Designing a minibinder for a Knr4/Smi1-like protein

The target is a Knr4/Smi1-like domain-containing protein from Paenibacillus, or possibly one domain of it. Its binding site spans loops, strands and helices, mixing acidic side chains with tyrosines and leucines.

Target sequence: MSAHLRPDYTASLGSGHREGQPAISDIVPDAPKLLQAIYSQVSGTSSDEEEPSLIEFIPGYRLIHIQEYVQEIKVLESILKEKGCSGGGTVLPILTNYGSDFICYYQSEDGTERICDLLHDYGDLAVMYDSPEKFLETLCEFYKQEVYFLDEEGYLDCDLVLEGEVGAALNPSANYWSE

Starting binder, 73 residues: MKLSERQKRFLRYRLYKAIIKAGNKGNKKSPQDLFDEFIPELEELENVDDEDLRLFMRFFRRVYLFQQFKRNR

Predicted structure:
């Protein structure tokens, strides 16, 4: 997922199948295929990871470590309850930052799946990717087209203009990219 | 005239990156002084209101404090 251009980061994510570590299906009954696919391959990044080049799955966000997933669900549920923004749908965290913002799996009551951006203090769920498949496809394309790249200090960085163009092309239902 | 969701995310990313890079350079400035260096960049966006600035500073302080906890274990 994160491309082999970042081998130390890729190695830092750990393996998905581990003795003594919960499976995502143990935490979330009937876990979405996206989450099963992610955590079958990797464990994620611990919130206390100190090396900045090993934190970011995408610019600004880490992939939630499976051992911390229950805690992050609690944080997300607290925000959703306070803000009343879930619309009756199922919301599950995927990526987070150190300010309690999330990029989330969202399934509406009719079964439609989206990936949404949540800024905890604004409290709006904004559709960011049209589907879980588009989330993965768009991220792969961001790396292929160098929307995401490493800066001269080795940290993950992003081409904002190109991000908007590629994001909009792959996710035409999401106004997020054309704003 | 409001900030878009993508703009808000990017500004938070920029603030986060500033904290990381300042810490790597042995920064001695207070959180407020570091945030104040970003004010001109935020003010280039005509639609940043006082509530946006308050929320960005709150986000900035949370990340700064979390980074300090990691270093001080």
């Amino acid at each position: 997922m994160s491309a082999h251009l970042r081998p130390d980061y890729t190695a830092s994510l750990g393996s998905g199948h581990r003795e003594g570590q919960p499976a995502i299906s143990d935490i979330v009954p009937d876990a979405p295929k996206l989450l099963q696919a992610i955590y079958s391959q990797v464990s994620g990044t611990s919130s206390d990871e100190e090396e900045p080049s090993l934190i970011e799955f995408i610019p600004g966000y880490r992939l939630i470590h499976i051992q911390e997933y229950v805690q992050e669900i609690k944080v997300l549920e607290s925000i959703l309850k306070e803000k009343g923004c879930s619309g009756g749908g199922t919301v599950l965290p995927i990526l987070t930052n150190y300010g309690s913002d999330f990029i989330c799996y969202y399934q509406s009551e009719d079964g439609t799946e989206r990936i949404c951006d949540l800024l905890h203090d604004y409290g709006d769920l904004a559709v960011m990717y049209d589907s879980p498949e588009k989330f993965l496809e768009t991220l792969c394309e961001f790396y292929k087209q160098e929307v995401y790249f490493l800066d001269e200090e080795g940290y993950l960085d992003c081409d904002l203009v190109l991000e908007g163009e590629v994001g909009a092309a792959l996710n035409p239902s999401a106004n997020y990219w054309s704003e | 005239m409001k900030l878009s969701e993508r703009q808000k995310r990017f500004l938070r990313y920029r603030l986060y990156k500033a904290i990381i890079k300042a810490g790597n350079k042995g920064n001695k400035k207070s959180p407020q002084d570091l945030f104040d260096e970003f004010i001109p960049e935020l003010e280039e966006l005509e639609n940043v209101d006082d509530e946006d600035l308050r929320l960005f500073m709150r986000f900035f302080r949370r990340v700064y404090l979390f980074q300090q906890f990691k270093r001080n274990r």

The binder meets the site mainly through helices 1 and 3. All structures and outcomes here come from computation, not from measurements of binding. Each mutant is made from the current lead, initially the starting binder, and compared with it.

Problem. In helix 1, E5 sits near the target's like-charged D117 and D124, and Y16 rests against target residues E56, G60 and Y98. What do E5R and Y16H do together?

Solution. The mutant is inferior by the score. It has no reliable predicted pose, so contacts cannot explain the result.

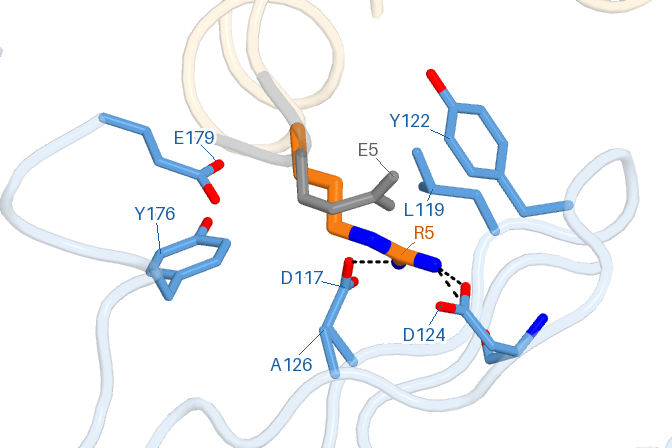
E5R near the target's D117 and D124, with the old side chain gray, the new one orange and target residues blue. In every panel, a dashed line is a polar contact in that particular model; only those that persist from model to model count as bonds in the text.

Problem. F59 in helix 3 lies against the target's N97 and G99, while loop residue R73 pairs with the target's E50. How do F59V and R73T fare?

Solution. They are computed to be strongly unfavorable, and the binder cannot be placed with confidence. Losing the aromatic ring, the positive charge or both may be responsible.

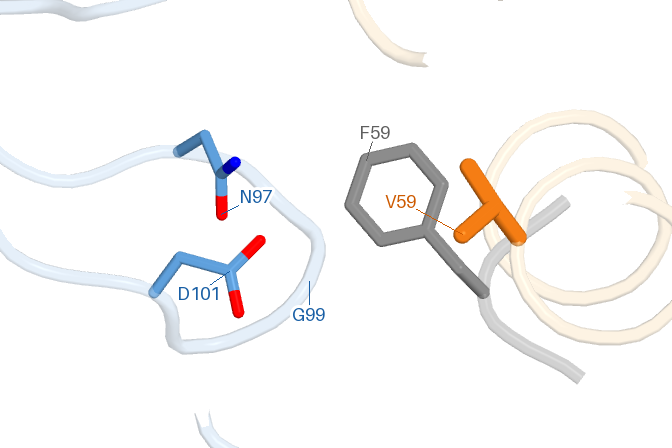
F59V with the target's N97, G99 and D101.

Problem. R6 and R9 in helix 1 both form salt bridges to the target's E163 and touch its Y176. R6 also hydrogen-bonds to the target's L160 backbone. What follows from R6K with R9T?

Solution. This mutant is far inferior by the score, with an uncertain pose. Lysine keeps the charge but lacks arginine's flat hydrogen-bonding group, and threonine is probably too short to reach E163.

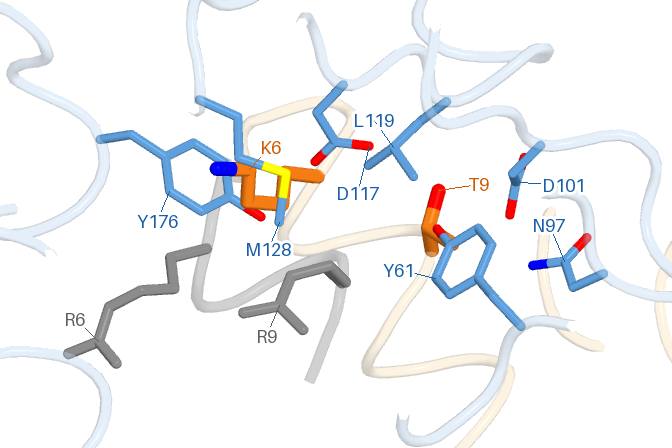
R6K and R9T laid onto the lead's pose, near the target's Y61, M128 and Y176.

Problem. R6 also leans on the target's W177, and V63 in helix 3 touches the target's Y98. What if R6K is paired with V63T?

Solution. The pair is computed to be unfavorable, and no dependable pose emerges. Charge alone may not suffice at position 6, though placing a polar threonine against Y98 could also contribute.

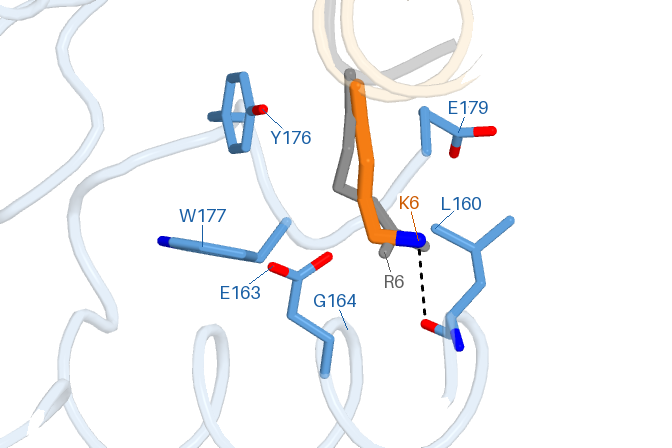
R6K with the target's L160, E163, Y176 and W177.

Problem. Besides pairing with E163, the binder's R9 touches the target's Y61 and M128 and hydrogen-bonds to its Y176. What does R9D do alone?

Solution. By the score it is far inferior, and its placement is unresolved. Aspartate probably cannot fill arginine's space, and it brings negative charge toward E163.

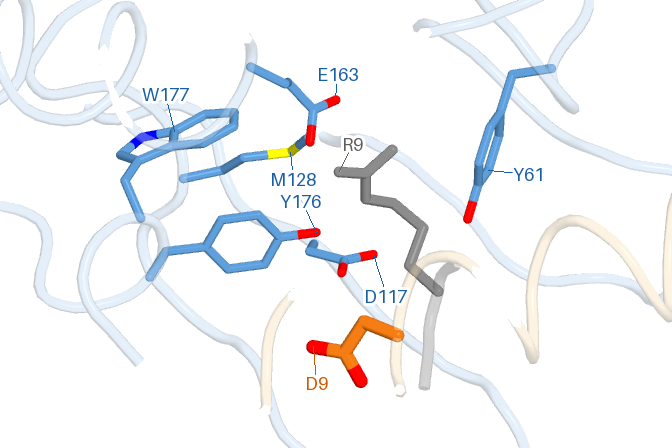
R9D laid onto the lead's pose, near the target's Y61, E163 and Y176.

Problem. Y16 contacts the target's E56, G60 and Y98. Farther along helix 1, K21 forms salt bridges to the target's D151 and E153. How do Y16Q and K21I compare?

Solution. The mutant is superior by the score and becomes the current lead, carrying both mutations forward. Q16 hydrogen-bonds to the target's G60 and Y98 backbones. I21 keeps contact with the target's Y155 but gives up the salt bridges, while the binder's K17 now pairs with D151. Glutamine's backbone bonds may outweigh the losses, but neither mutation is tested alone.

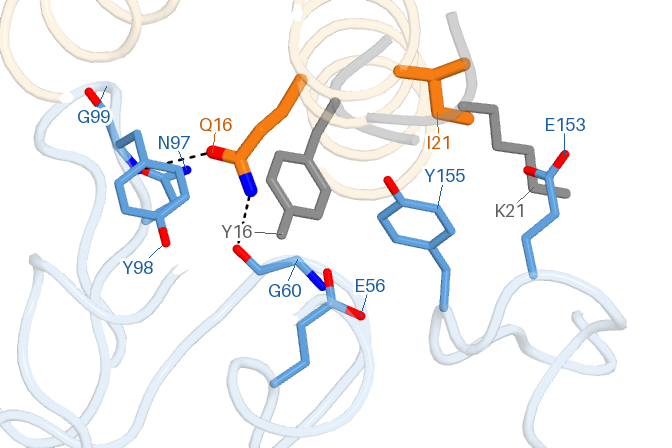
Y16Q and K21I with the target's G60, Y98, E153 and Y155.

Problem. E5 still faces the target's D117 and D124, and K17 in helix 1 contacts the target's D151 and Y155. What happens with E5R and K17R?

Solution. The combination is computed to be unfavorable. R5 forms salt bridges and backbone hydrogen bonds with both aspartates, while R17 trades D151 for the target's E56. These plausible contacts do not explain the decline.

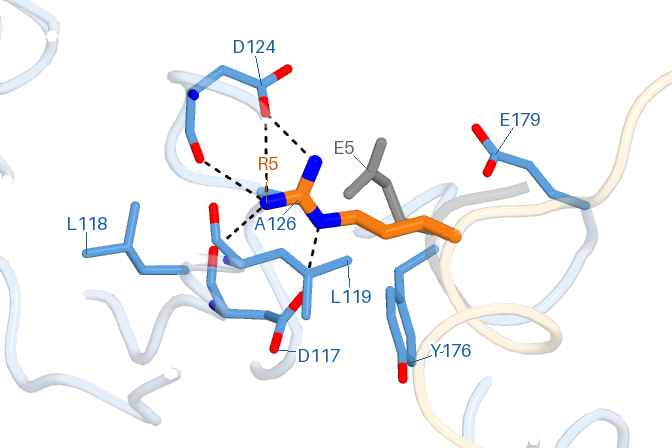
E5R with the target's D117, L119, D124 and Y176.

Problem. In helix 3, F56 only grazes the target's Y122, while K70 touches the target's D48 and hydrogen-bonds to its E49 backbone. What is the effect of F56T and K70E?

Solution. The score rates this mutant inferior. T56 has no consistent target contact, and E70 stays against D48 without the hydrogen bond. A carboxylate probably suits this acidic loop poorly, though losing phenylalanine might also disturb the binder's own packing.

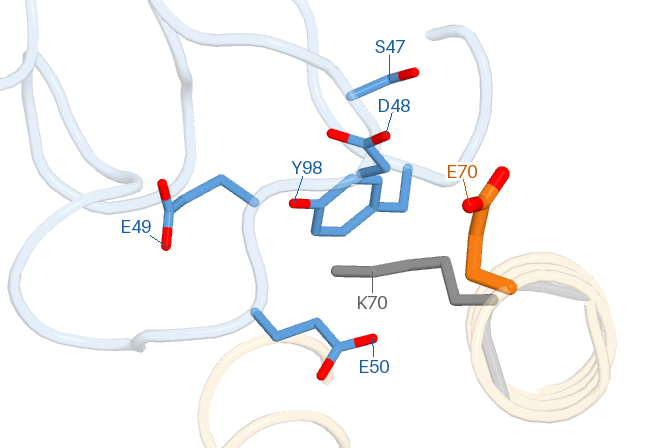
K70E with the target's D48, E49 and E50.

Problem. In helix 1, K8 lies against the target's L119 and Y122, and F10 against its L160. How do K8I and F10R perform?

Solution. Together they are computed to be unfavorable. I8 keeps the same partners, whereas R10 leaves L160 for a salt bridge with the target's D157. That bridge may not repay the lost hydrophobic contact, or the charge of K8 may matter.

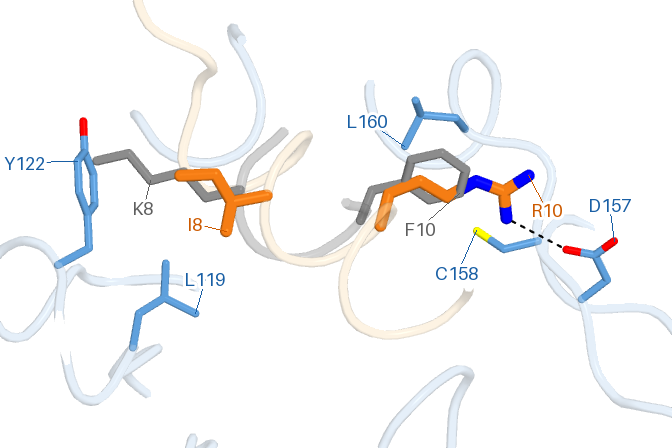
K8I and F10R with the target's L119, Y122, D157 and L160.

Problem. K8 touches the target's L119 and Y122, and R9 is salt-bridged to its E163. What about K8E with R9Y?

Solution. The result is far inferior by the score, with no trustworthy pose. Tyrosine supplies bulk but cannot replace the salt bridge, and E8 adds negative charge at an acidic site. Both plausibly contribute.

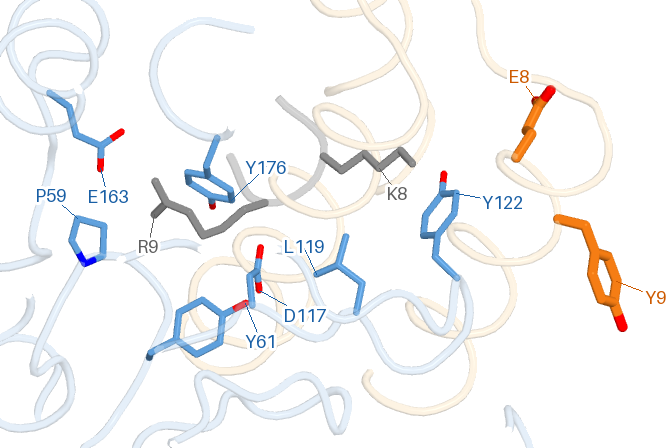
K8E and R9Y laid onto the lead's pose, near the target's L119, Y122 and E163.

Problem. Q16 hydrogen-bonds to the target's G60 and Y98 backbones, and D52 in helix 3 to the target's Y122. What do Q16H and D52N yield?

Solution. The computed effect is unfavorable, and the pose is uncertain. A rigid histidine ring may not reproduce glutamine's bonding geometry, but D52N cannot be ruled out as the cause.

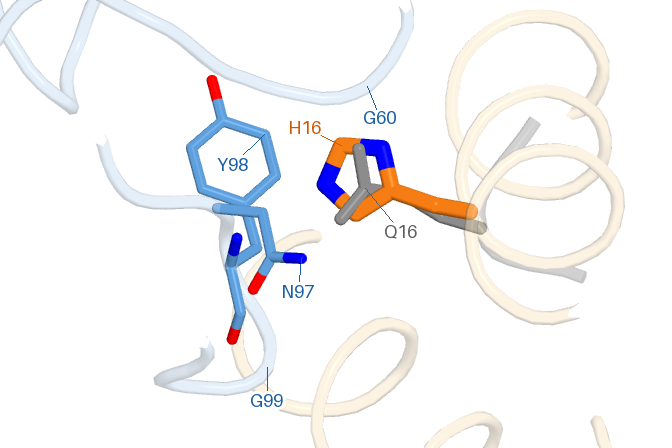
Q16H with the target's G60 and Y98.

Problem. Y13 in helix 1 covers the target's P59 and G60 and hydrogen-bonds to its L156 backbone. How does Y13E fare alone?

Solution. It is computed to be strongly unfavorable, leaving no convincing placement. Glutamate removes the ring and likely puts negative charge near the target's E56 and D157.

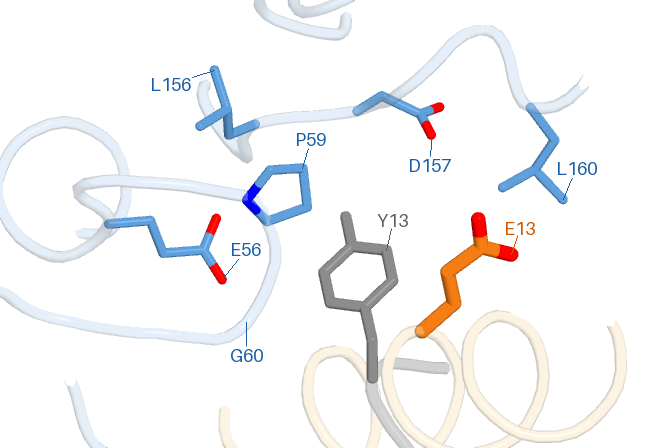
Y13E laid onto the lead's pose, near the target's E56, P59, G60 and D157.

Problem. Y13 spans the target's P59 and L156, while K17 pairs with the target's D151. What comes of Y13H and K17L?

Solution. This mutant is inferior by the score. H13 stays on P59 and hydrogen-bonds to the target's E56 and G60, but loses the bond to L156. L17 touches the target's Y155 without a salt bridge. Either loss could explain the decline.

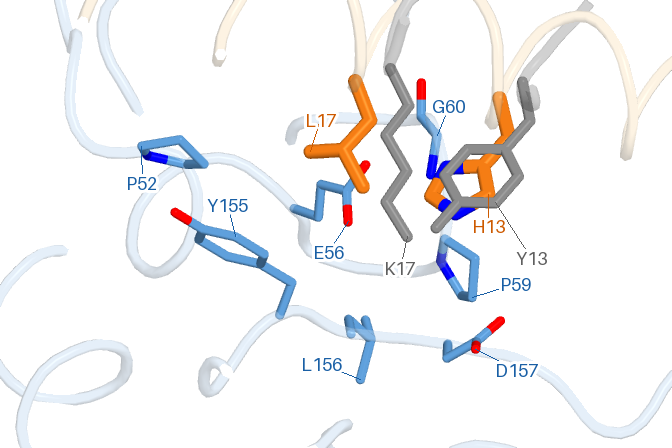
Y13H and K17L with the target's E56, P59, Y155 and L156.

Problem. I21 rests on the target's Y155, close to its D151 and E153. What does I21R do?

Solution. It is computed to be favorable, and R21 joins the current lead. Arginine forms salt bridges to D151 and E153, although the binder's K17 loses its own to D151. The original lysine had the same acidic partners, suggesting that this position suits a long, positive side chain.

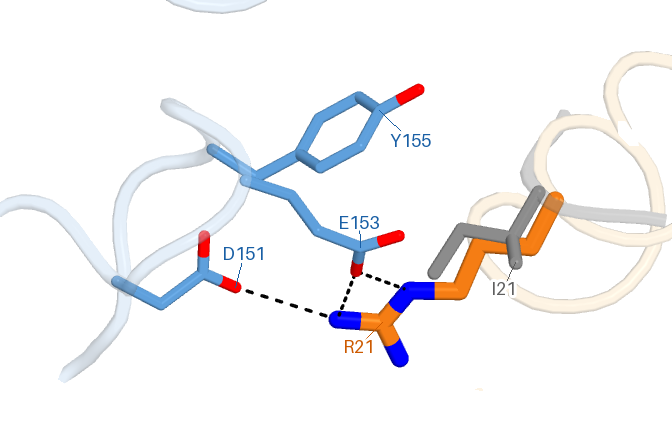
I21R with the target's D151, E153 and Y155.

Problem. E5 remains near the target's D117 and D124. R12 in helix 1 forms salt bridges with the target's D101 and D121. How do E5Q and R12H compare?

Solution. The mutant is far superior by the score and becomes the current lead. Q5 hydrogen-bonds to the D117 and D124 backbones, and H12 to D101. The binder's R62 now pairs with D121, and its K17 regains D151. Relief of repulsion at position 5 may help, but R5 also removes that repulsion and appears only in inferior mutants. The credit belongs to the pair.

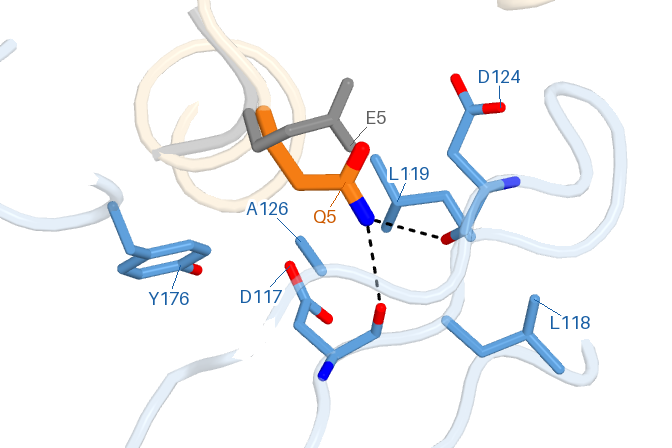
E5Q with the target's D117, D124, A126 and Y176.

This last mutant is the best overall, far superior to the start by the score and with a confidently predicted interface. It differs from the start by E5Q, R12H, Y16Q and K21R.

Final binder: MKLSQRQKRFLHYRLQKAIIRAGNKGNKKSPQDLFDEFIPELEELENVDDEDLRLFMRFFRRVYLFQQFKRNR

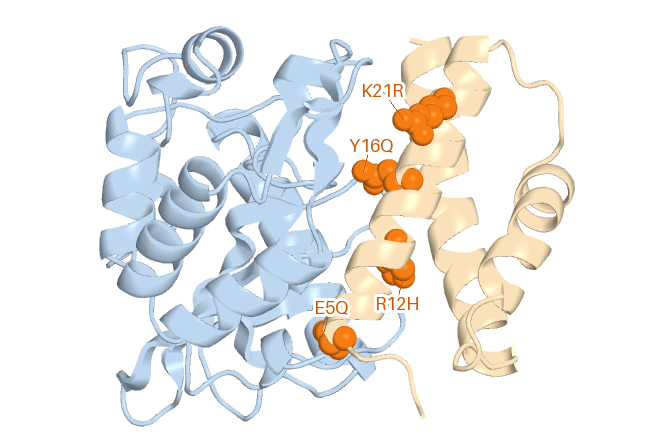
The final complex, with the target pale blue, the binder pale orange and side chains that differ from the start as orange spheres.

The predictions favor a binder whose helix 1 carries much of the interface. Single mutations give the clearest support to R9 at the target's E163 and Y176, Y13 over its P59 and G60, and R21 beside its D151 and E153. Paired mutations suggest glutamines at binder positions 5 and 16 to bond with target backbone, with histidine at 12. They also support keeping the binder's R6 and K17 near acidic partners, F10 against the target's L160, and F59 and K70 along helix 3.

The predictions disfavor acidic side chains at binder positions 9 and 13, and probably at 8 and 70. Adding arginine wherever a target acid is nearby is also unreliable, since mutants with new salt bridges at positions 5, 10 and 17 are still inferior by the score.